The target is a DUF3850 domain-containing protein from Lactococcus.

Target sequence: MKTHELKLEIKYFDDVKSGKKNFEIRKNDRDFQVGDILELKAYAGRESAAEESLDIDYVWTQHLYEEGYDVWENCEEELADIIKVKVTDIILPKAWWSILNKFGINNGPVMTKSGFMFSPKEVLTVLEDYFSTERLPNGCVILGIEVVK

Starting sequence of the 87-residue minibinder: GEEERIREIYEMIKSRLEKLIDSGDMIIFLDEDGVIEINLSNLSKNLQIVKDVVDEVEDENGDVEIPFLSQEDGDSALILIVIYPKN

Predicted complex (target, then binder):
């Protein structure tokens, strides 16, 4: 079991924390394994956390309660909000391509052998948003995740 | 090669599930992309049988990982098995 520290854009933070978003798309430069822990640190930036090719300033963020409203505020890295998740499943590009071609995105959820269930439509939305493609880039993976307390 | 290894794994799975093929509860084939496709009916009876066979073959063949993906439609499912080599 390894623990990986990763950046998470704040627009996904609440959905990941609640379990509404149960997957992450990442470059597999960390040799992710089922059972590994991801420490997802909140940040505000213009690029996906899966984008490594740009030198951009990531701004660490924390969730604060101000004037009766929840807000995201810039902070030092050690104060950034963190979600701990466990990797439950790993879906590789060939499997994702098979999902698109055989199941289709509108035919309901897909389940793995372990019982991890996900929505191909939700995965495709993230792929198009950050990668402008329906394909999972080679070298990337879809990680099934479950929040750990 | 990899194609030959995938076909070997496919034949192992197919042979252990032959009773489901004979009963008409399962259609299984290896497609041109090396993906095993299974059309399975009577899910309440048969899904765990398929899962158990896939786990068994994976345990016996330490050079591969054999994840599968399913999408259910009532008491039937389409199952895709994608075989990956271990490093």
């Amino acid at each position: 079991m390894k623990t990986h520290e990763l950046k998470l854009e704040i627009k996904y933070f609440d959905d990941v924390k609640s379990g509404k978003k149960n997957f992450e798309i990442r470059k597999n430069d960390r040799d992710f394994q089922v059972g590994d822990i991801l420490e997802l640190k909140a940040y505000a930036g213009r690029e996906s956390a899966a984008e490594e090719s740009l030198d951009i300033d990531y701004v660490w963020t924390q969730h604060l309660y101000e004037e009766g409203y929840d807000v995201w505020e810039n902070c030092e890295e050690e104060l950034a909000d963190i979600i701990k998740v466990k990797v439950t499943d790993i879906i590789l590009p060939k499997a994702w391509w098979s999902i698109l071609n055989k199941f289709g995105i509108n035919n309901g959820p897909v389940m793995t052998k372990s019982g991890f269930m996900f929505s191909p439509k939700e995965v495709l939305t993230v792929l198009e948003d950050y990668f402008s493609t329906e394909r999972l880039p080679n070298g990337c993976v879809i990680l099934g995740i479950e929040v750990v307390k | 090669g990899e194609e030959e290894r995938i076909r070997e794994i496919y034949e192992m799975i197919k042979s252990r599930l032959e009773k489901l093929i004979d009963s008409g509860d399962m259609i299984i084939f290896l497609d041109e992309d090396g993906v095993i496709e299974i059309n399975l009916s009577n899910l309440s009876k048969n899904l765990q049988i398929v899962k158990d066979v896939v786990d068994e073959v994976e345990d016996e063949n330490g050079d591969v990982e054999i994840p599968f993906l399913s999408q259910e439609d009532g008491d039937s499912a389409l199952i895709l098995i994608v075989i990956y080599p271990k490093n």

All structures here are computer models, and every effect on binding is predicted from them rather than measured.

## Trial 1: Glu37→Asp

Shortening an acidic side chain in the binder's second strand, Glu37→Asp, is predicted to be harmless. Glutamate lies against the target's Lys102 and forms a salt bridge with it. Aspartate, shorter by a methylene, keeps the charge pairing but gives up the packing, which therefore seems to contribute little. With nothing gained, the working design retains Glu37.

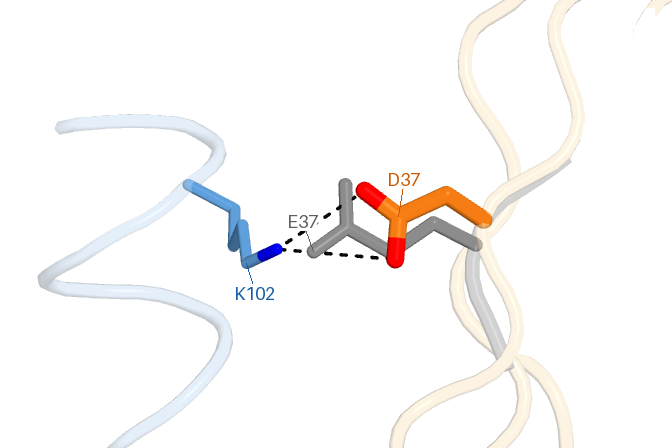
Glu37→Asp beside Lys102, with the old binder side chain in gray, the new one in orange and the target in blue. Dashes in these pictures mark polar contacts in a single prediction; the description keeps to bonds found in a majority of the models.

## Trial 2: Val35→His

Val35→His, in the same strand, is predicted to be harmful. Valine only grazes the target's Lys94 and Ser98, whereas histidine rests against Lys94 and hydrogen-bonds to Ser98. Elsewhere, however, the binder's Leu69 loses contact with target Ala95. The added polar interaction may not repay the cost of stripping water from the imidazole and disturbing nonpolar packing. Val35 stays.

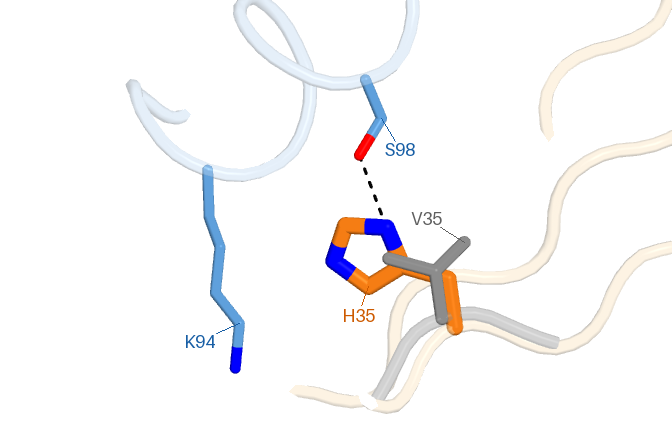
Val35→His with target residues Lys94 and Ser98.

## Trial 3: Leu69→Gln

In the binder's third strand, Leu69→Gln is predicted to be harmful. Leucine covers a hydrophobic patch made of the target's Ala95, Ile99, Phe103 and Val110. Glutamine still reaches Ile99 and Val110 but lets go of the others. Its amide probably finds little here to replace the hydrogen bonds it makes in water, and the mutation is discarded.

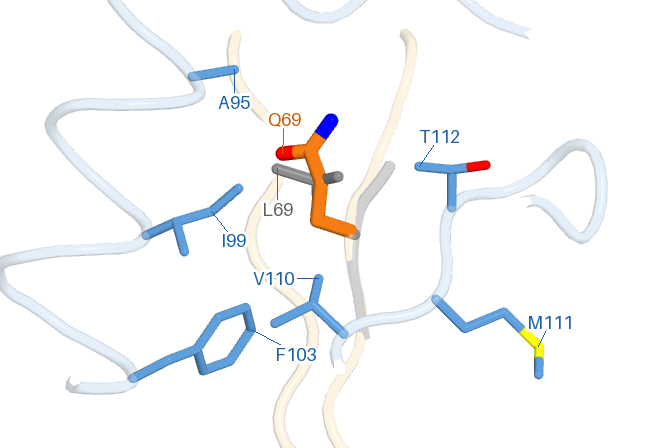
Leu69→Gln among target residues including Ala95, Ile99, Phe103 and Val110.

## Trial 4: Val82→Leu

The loop mutation Val82→Leu is predicted to be helpful. Both side chains sit against the target's Lys94 and Ala95, while the binder's Tyr84 loses its hydrogen bond to the Ala95 backbone. Leucine's longer reach may give a closer fit, but the contacts themselves do not explain the gain. Leu82 enters the working design.

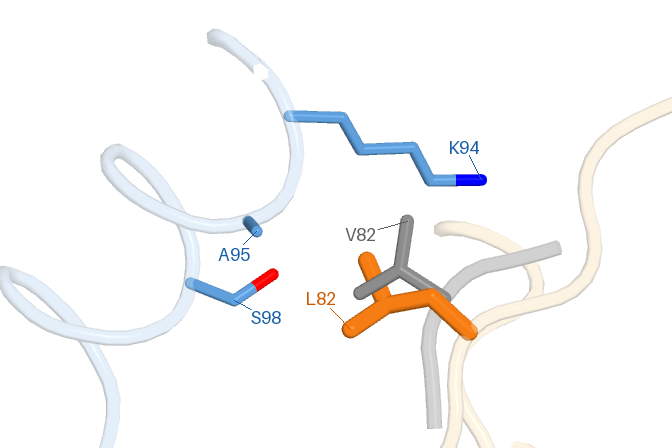
Val82→Leu next to the target's Lys94, Ala95 and Ser98.

## Trial 5: Phe68→Gln and Gln71→Tyr

Made together in the third strand, Phe68→Gln and Gln71→Tyr are predicted to be harmless. Gln68 preserves both the backbone hydrogen bond and the packing that phenylalanine makes with target Lys113. Tyr71 stays against the target's Phe103 and Asn107 and adds packing with Gly108, but forfeits glutamine's hydrogen bonds to the backbone of Asn107 and Gly108. Broader contact may offset the lost bonds, although the effects of the two mutations cannot be separated. Neither is carried forward.

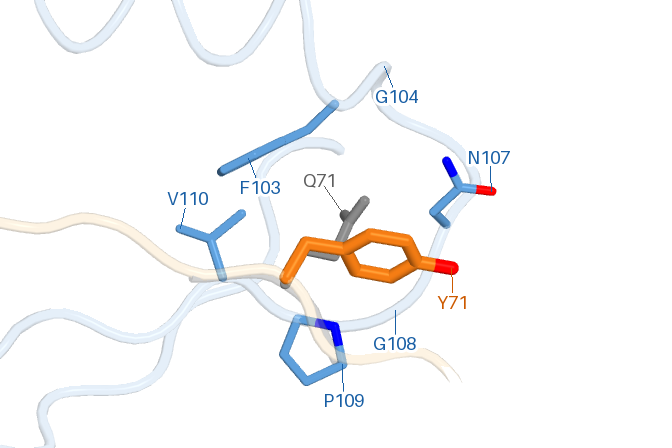
Gln71→Tyr with the target's Phe103, Asn107, Gly108 and their neighbors.

## Trial 6: Ser70→Gly

Removing a third-strand side chain with Ser70→Gly is predicted to be neutral. Serine hydrogen-bonds to the backbone of target Met111 through both its main chain and its hydroxyl. Glycine keeps the main-chain bond that pairs the two strands, and binder Tyr84 regains its bond to the backbone of target Ala95. The hydroxyl appears dispensable, but the working design remains as it is.

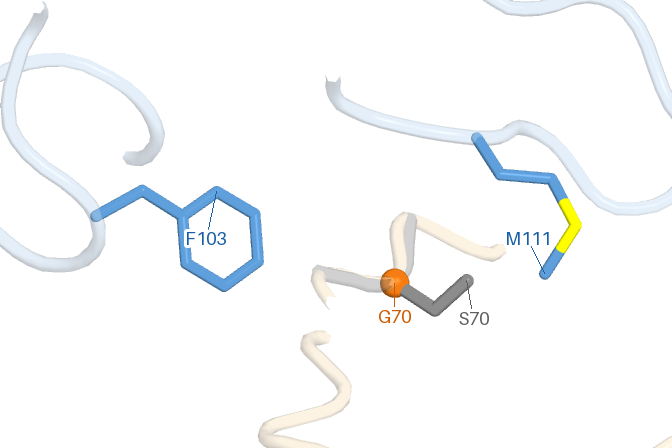
Ser70→Gly near target Phe103 and Met111.

## Trial 7: Leu69→Ala

Leu69→Ala is predicted to be harmful and is not kept. Alanine touches the target's Ile99 but falls short of Ala95, Phe103 and Val110. The return of the hydrogen bond from binder Tyr84 to the Ala95 backbone does not make up the difference. Read alongside the glutamine result, this suggests that position 69 needs bulk as well as nonpolar character.

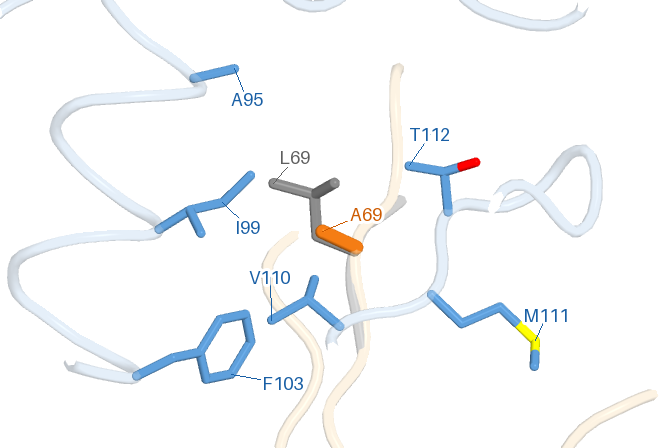
Leu69→Ala facing the target's Ala95, Ile99, Phe103 and Val110.

## Trial 8: Ser70→Tyr

An aromatic replacement, Ser70→Tyr, is predicted to be helpful. The main-chain hydrogen bond to target Met111 survives, and in place of serine's hydroxyl bond the ring lies against the target's Met111 and Thr112. Binder Glu72 also comes into contact with Met111. Methionine's flexible, sulfur-containing side chain is a good partner for an aromatic ring, so covering it plausibly reinforces the strand pairing. The working design now carries Tyr70 and Leu82.

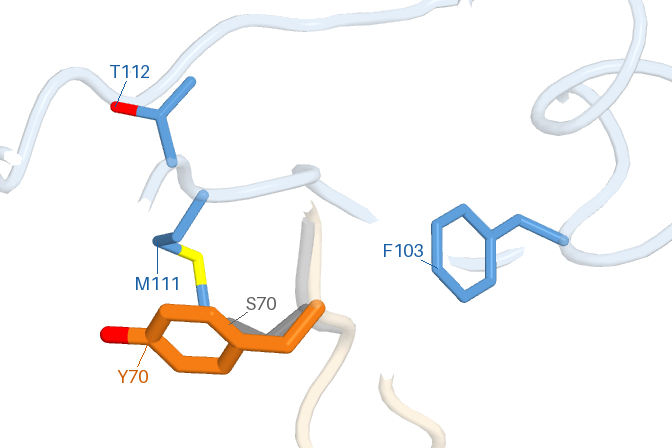
Ser70→Tyr with target residues Phe103, Met111 and Thr112.

## Trial 9: Phe68→Tyr

Adding a ring hydroxyl through Phe68→Tyr is predicted to be harmless. Tyrosine keeps the backbone hydrogen bond and the packing with target Lys113. Around it, the binder's Asp55 stops packing against Lys113, Ile66 loses its backbone hydrogen bond to that lysine, and Glu72 leaves target Met111, while Leu69 gains contact with target Thr112. These shifts appear to be minor or to cancel, and Phe68 is retained.

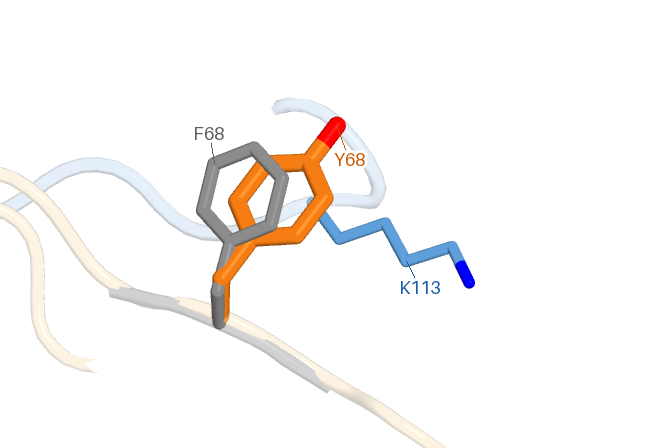
Phe68→Tyr alongside the target's Lys113.

## Trial 10: Glu37→His and Tyr70→Ile

The combination of Glu37→His and Tyr70→Ile is predicted to be neutral. Histidine still lies against target Lys102 but makes no salt bridge. The binder's Asp33 forms one instead, and its Val35 also meets the lysine, which may compensate. Ile70 holds the backbone bond to target Met111 without tyrosine's packing against Met111 and Thr112. Binder Asp55 and Glu72 also lose their packing with target Lys113 and Met111, respectively. The contacts do not fully explain why these losses are tolerated, and one mutation could be masking the other. Neither is adopted.

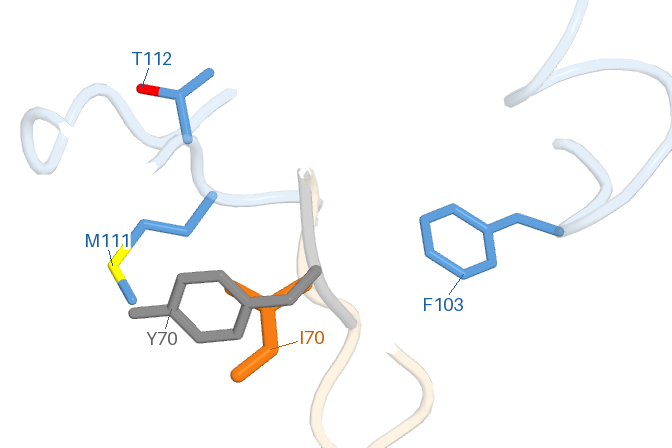
Tyr70→Ile near the target's Phe103, Met111 and Thr112.

## Trial 11: Tyr70→Gln

Tyr70→Gln is predicted to be harmful. Glutamine maintains the backbone bond and some packing with target Met111, but it loses target Thr112, and binder Glu72 parts from Met111. Lost packing alone is an incomplete explanation, since the isoleucine variant loses more and holds level, albeit with a second mutation present. A flexible polar amide may suit the methionine's surroundings less well than a more hydrophobic group. Tyr70 stays.

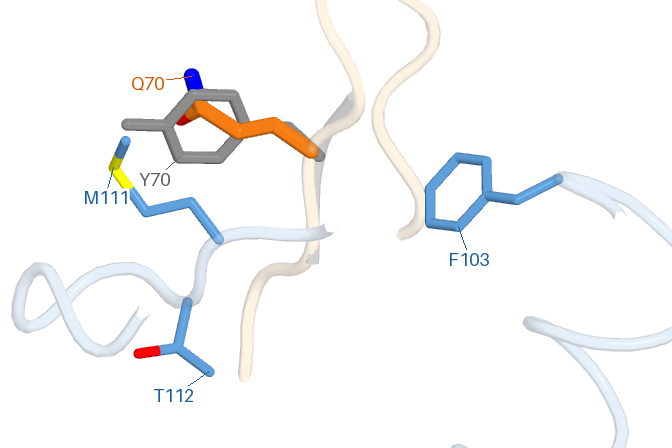
Tyr70→Gln shown with target Phe103, Met111 and Thr112.

## Trial 12: Glu72→Phe

Farther along the third strand, Glu72→Phe is predicted to be harmless. Glutamate and phenylalanine both touch target Met111, and no other contact changes. That such different side chains fare alike suggests a peripheral position with little chemical preference. The working design keeps Glu72.

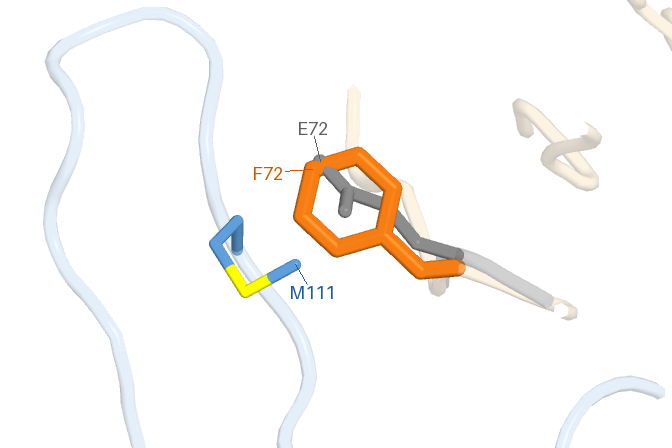
Glu72→Phe beside target Met111.

## Trial 13: Leu69→Phe and Leu82→Val

Leu69→Phe, paired with the reversion Leu82→Val, is predicted to be helpful. Phenylalanine keeps leucine's contacts with the target's Ala95 and Ile99 and exchanges Phe103 and Val110 for Ile91 and Thr112. Val82 meets target Lys94 and Ala95, as leucine does.

The surrounding interface adjusts too. Binder Tyr84 gains hydrogen bonds to the backbone of target Ile90 and Leu92 while leaving Lys94, and binder Lys51 settles against target Lys113. The salt bridge from binder Asp31 to target Lys102 disappears, as does the contact between binder Glu72 and target Met111.

A better fit of the large, flat ring to the hydrophobic patch is a reasonable inference, particularly as valine is the less favored residue at position 82 in trial 4. Phe69 is not tested alone, however, so the gain belongs to the pair. Both mutations pass into the working design.

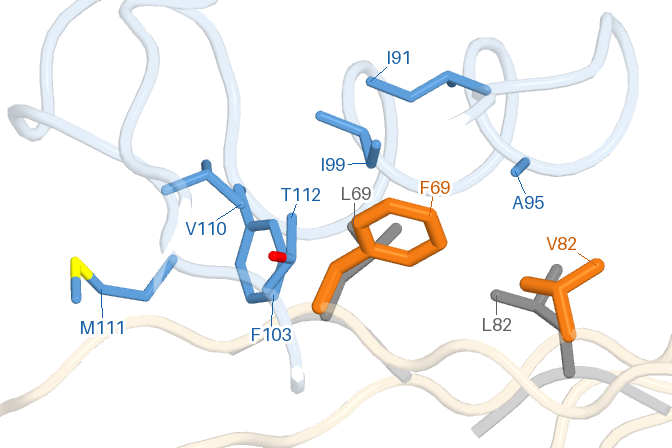
The Leu69→Phe and Leu82→Val trial, with target residues including Ile91, Ala95, Ile99 and Thr112.

## Trial 14: Phe69→Gly

Phe69→Gly is predicted to be severely harmful. Without the ring, packing against the target's Ile91, Ala95, Ile99 and Thr112 gives way to glancing contact with Phe103, Val110, Met111 and Thr112. Binder Tyr70 also comes away from Thr112, and binder Glu37 no longer lies against target Lys102. The binder's Tyr84 trades its backbone partner Ile90 for Ala95 and returns to target Lys94. Glycine probably leaves a nonpolar hollow unfilled and may loosen the strand as well. Phe69 is kept.

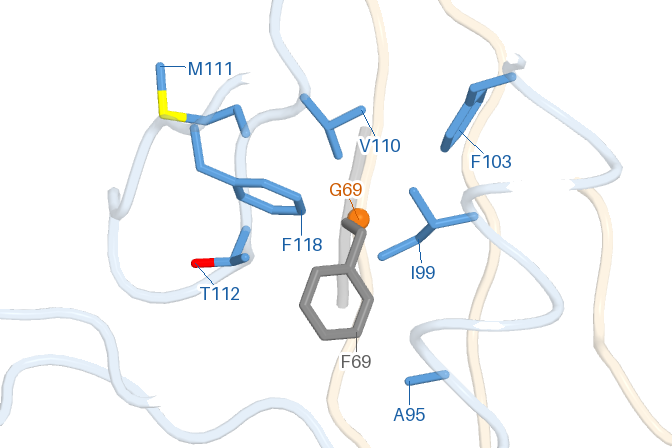
Phe69→Gly amid target residues including Ala95, Ile99, Phe103, Val110 and Thr112.

## Trial 15: Leu80→Phe

In the binder's fourth strand, Leu80→Phe is predicted to be harmful. Leucine fits against Ser98, Lys102 and Phe103 on the target's helical surface, whereas phenylalanine, despite its size, misses Ser98. Binder Tyr84 loses its hydrogen bond to the backbone of target Ile90, although binder Asp31 recovers its salt bridge with Lys102. The rigid ring likely follows this surface less closely than a branched aliphatic chain does, and Leu80 remains.

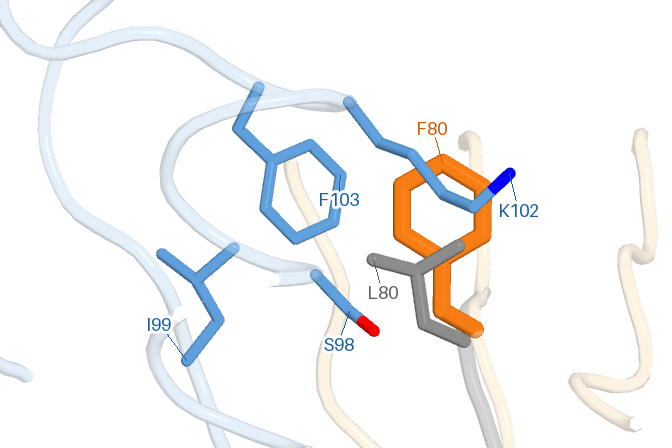
Leu80→Phe with the target's Ser98, Ile99, Lys102 and Phe103.

## Trial 16: Gly34→Asp and Leu80→Phe

Together, Gly34→Asp and Leu80→Phe are predicted to be strongly harmful. Phe80 again misses target Ser98, with the same loss at binder Tyr84 and gain at binder Asp31. Position 34, in the second strand, only brushes target Lys94 as either glycine or aspartate. Yet the binder's Asp33 and Ile66 now lose their backbone hydrogen bonds to target Lys94 and Lys113, respectively, while Tyr84 gains a bond to the backbone of target Ala95.

Because Leu80→Phe alone does less damage, Asp34 appears to add to the penalty, at least in this combination. Glycine may permit a local backbone shape that aspartate resists. Both mutations are dropped.

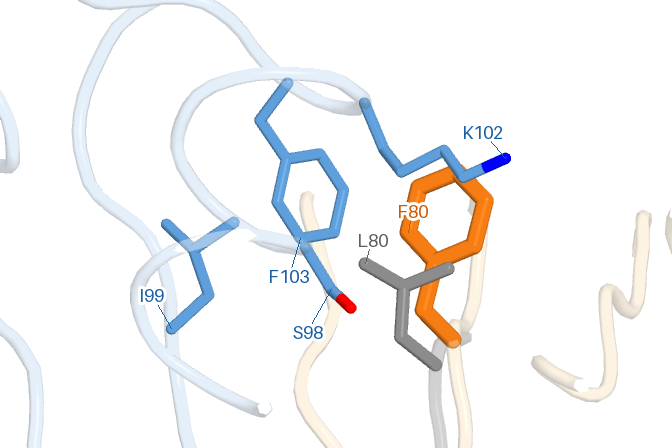
Leu80→Phe in the double mutant, near target Ser98, Ile99, Lys102 and Phe103.

## Trial 17: Leu78→Val

Trimming a fourth-strand side chain with Leu78→Val is predicted to be harmless. Valine touches target Phe103 as leucine does, so the smaller aliphatic group seems sufficient. It brings no advantage, and Leu78 is retained.

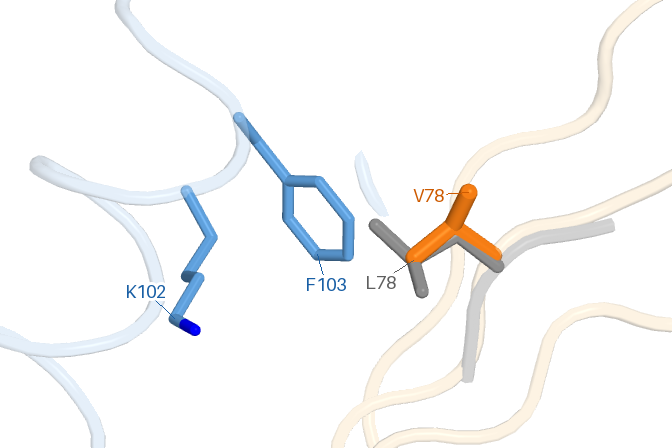
Leu78→Val next to target Lys102 and Phe103.

## The final design

The best design overall is the one reached in trial 13. With position 82 back to valine, it differs from the start only by Leu69→Phe and Ser70→Tyr. It is predicted to bind far better than the starting design, and its interface is modelled with confidence.

Final sequence: GEEERIREIYEMIKSRLEKLIDSGDMIIFLDEDGVIEINLSNLSKNLQIVKDVVDEVEDENGDVEIPFFYQEDGDSALILIVIYPKN

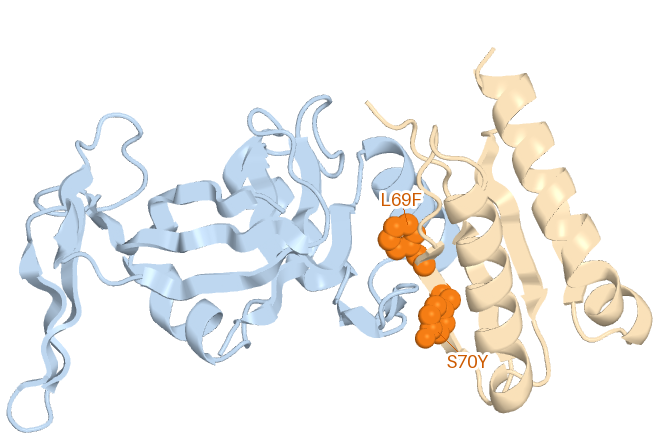
The final complex, with the target in pale blue, the binder in pale orange and the side chains that differ from the start as orange spheres.

## What the target asks of a binder

The predictions favor a binder strand that pairs with the target's backbone at Met111 and Lys113, here through positions 70 and 68, and places a large hydrophobic side chain between them. That residue, at position 69, faces the target's Ala95 and Ile99. Leucine serves, and phenylalanine is present in the best design. At position 70 the models favor tyrosine over serine or glutamine, with isoleucine tolerated in the one combination tried.

Along the target's helical surface, the favored side chains are aliphatic: leucine at binder position 80, and leucine or valine at 78. At 82, leucine is preferred alongside Leu69, while only valine is tested alongside Phe69. The final model also sets binder acids against target lysines, Glu37 at Lys102 and Asp55 and Glu58 at Lys113, and uses Gln71 and Tyr84 to hydrogen-bond to the target's backbone. Binder positions 37, 68, 71 and 72 accept the alternatives tried, some only as paired mutations, without predicted gain.

The predictions argue most clearly against a small or polar residue at position 69, above all glycine. They also disfavor glutamine at 70, histidine at 35 and phenylalanine at 80, especially when aspartate replaces Gly34 at the same time.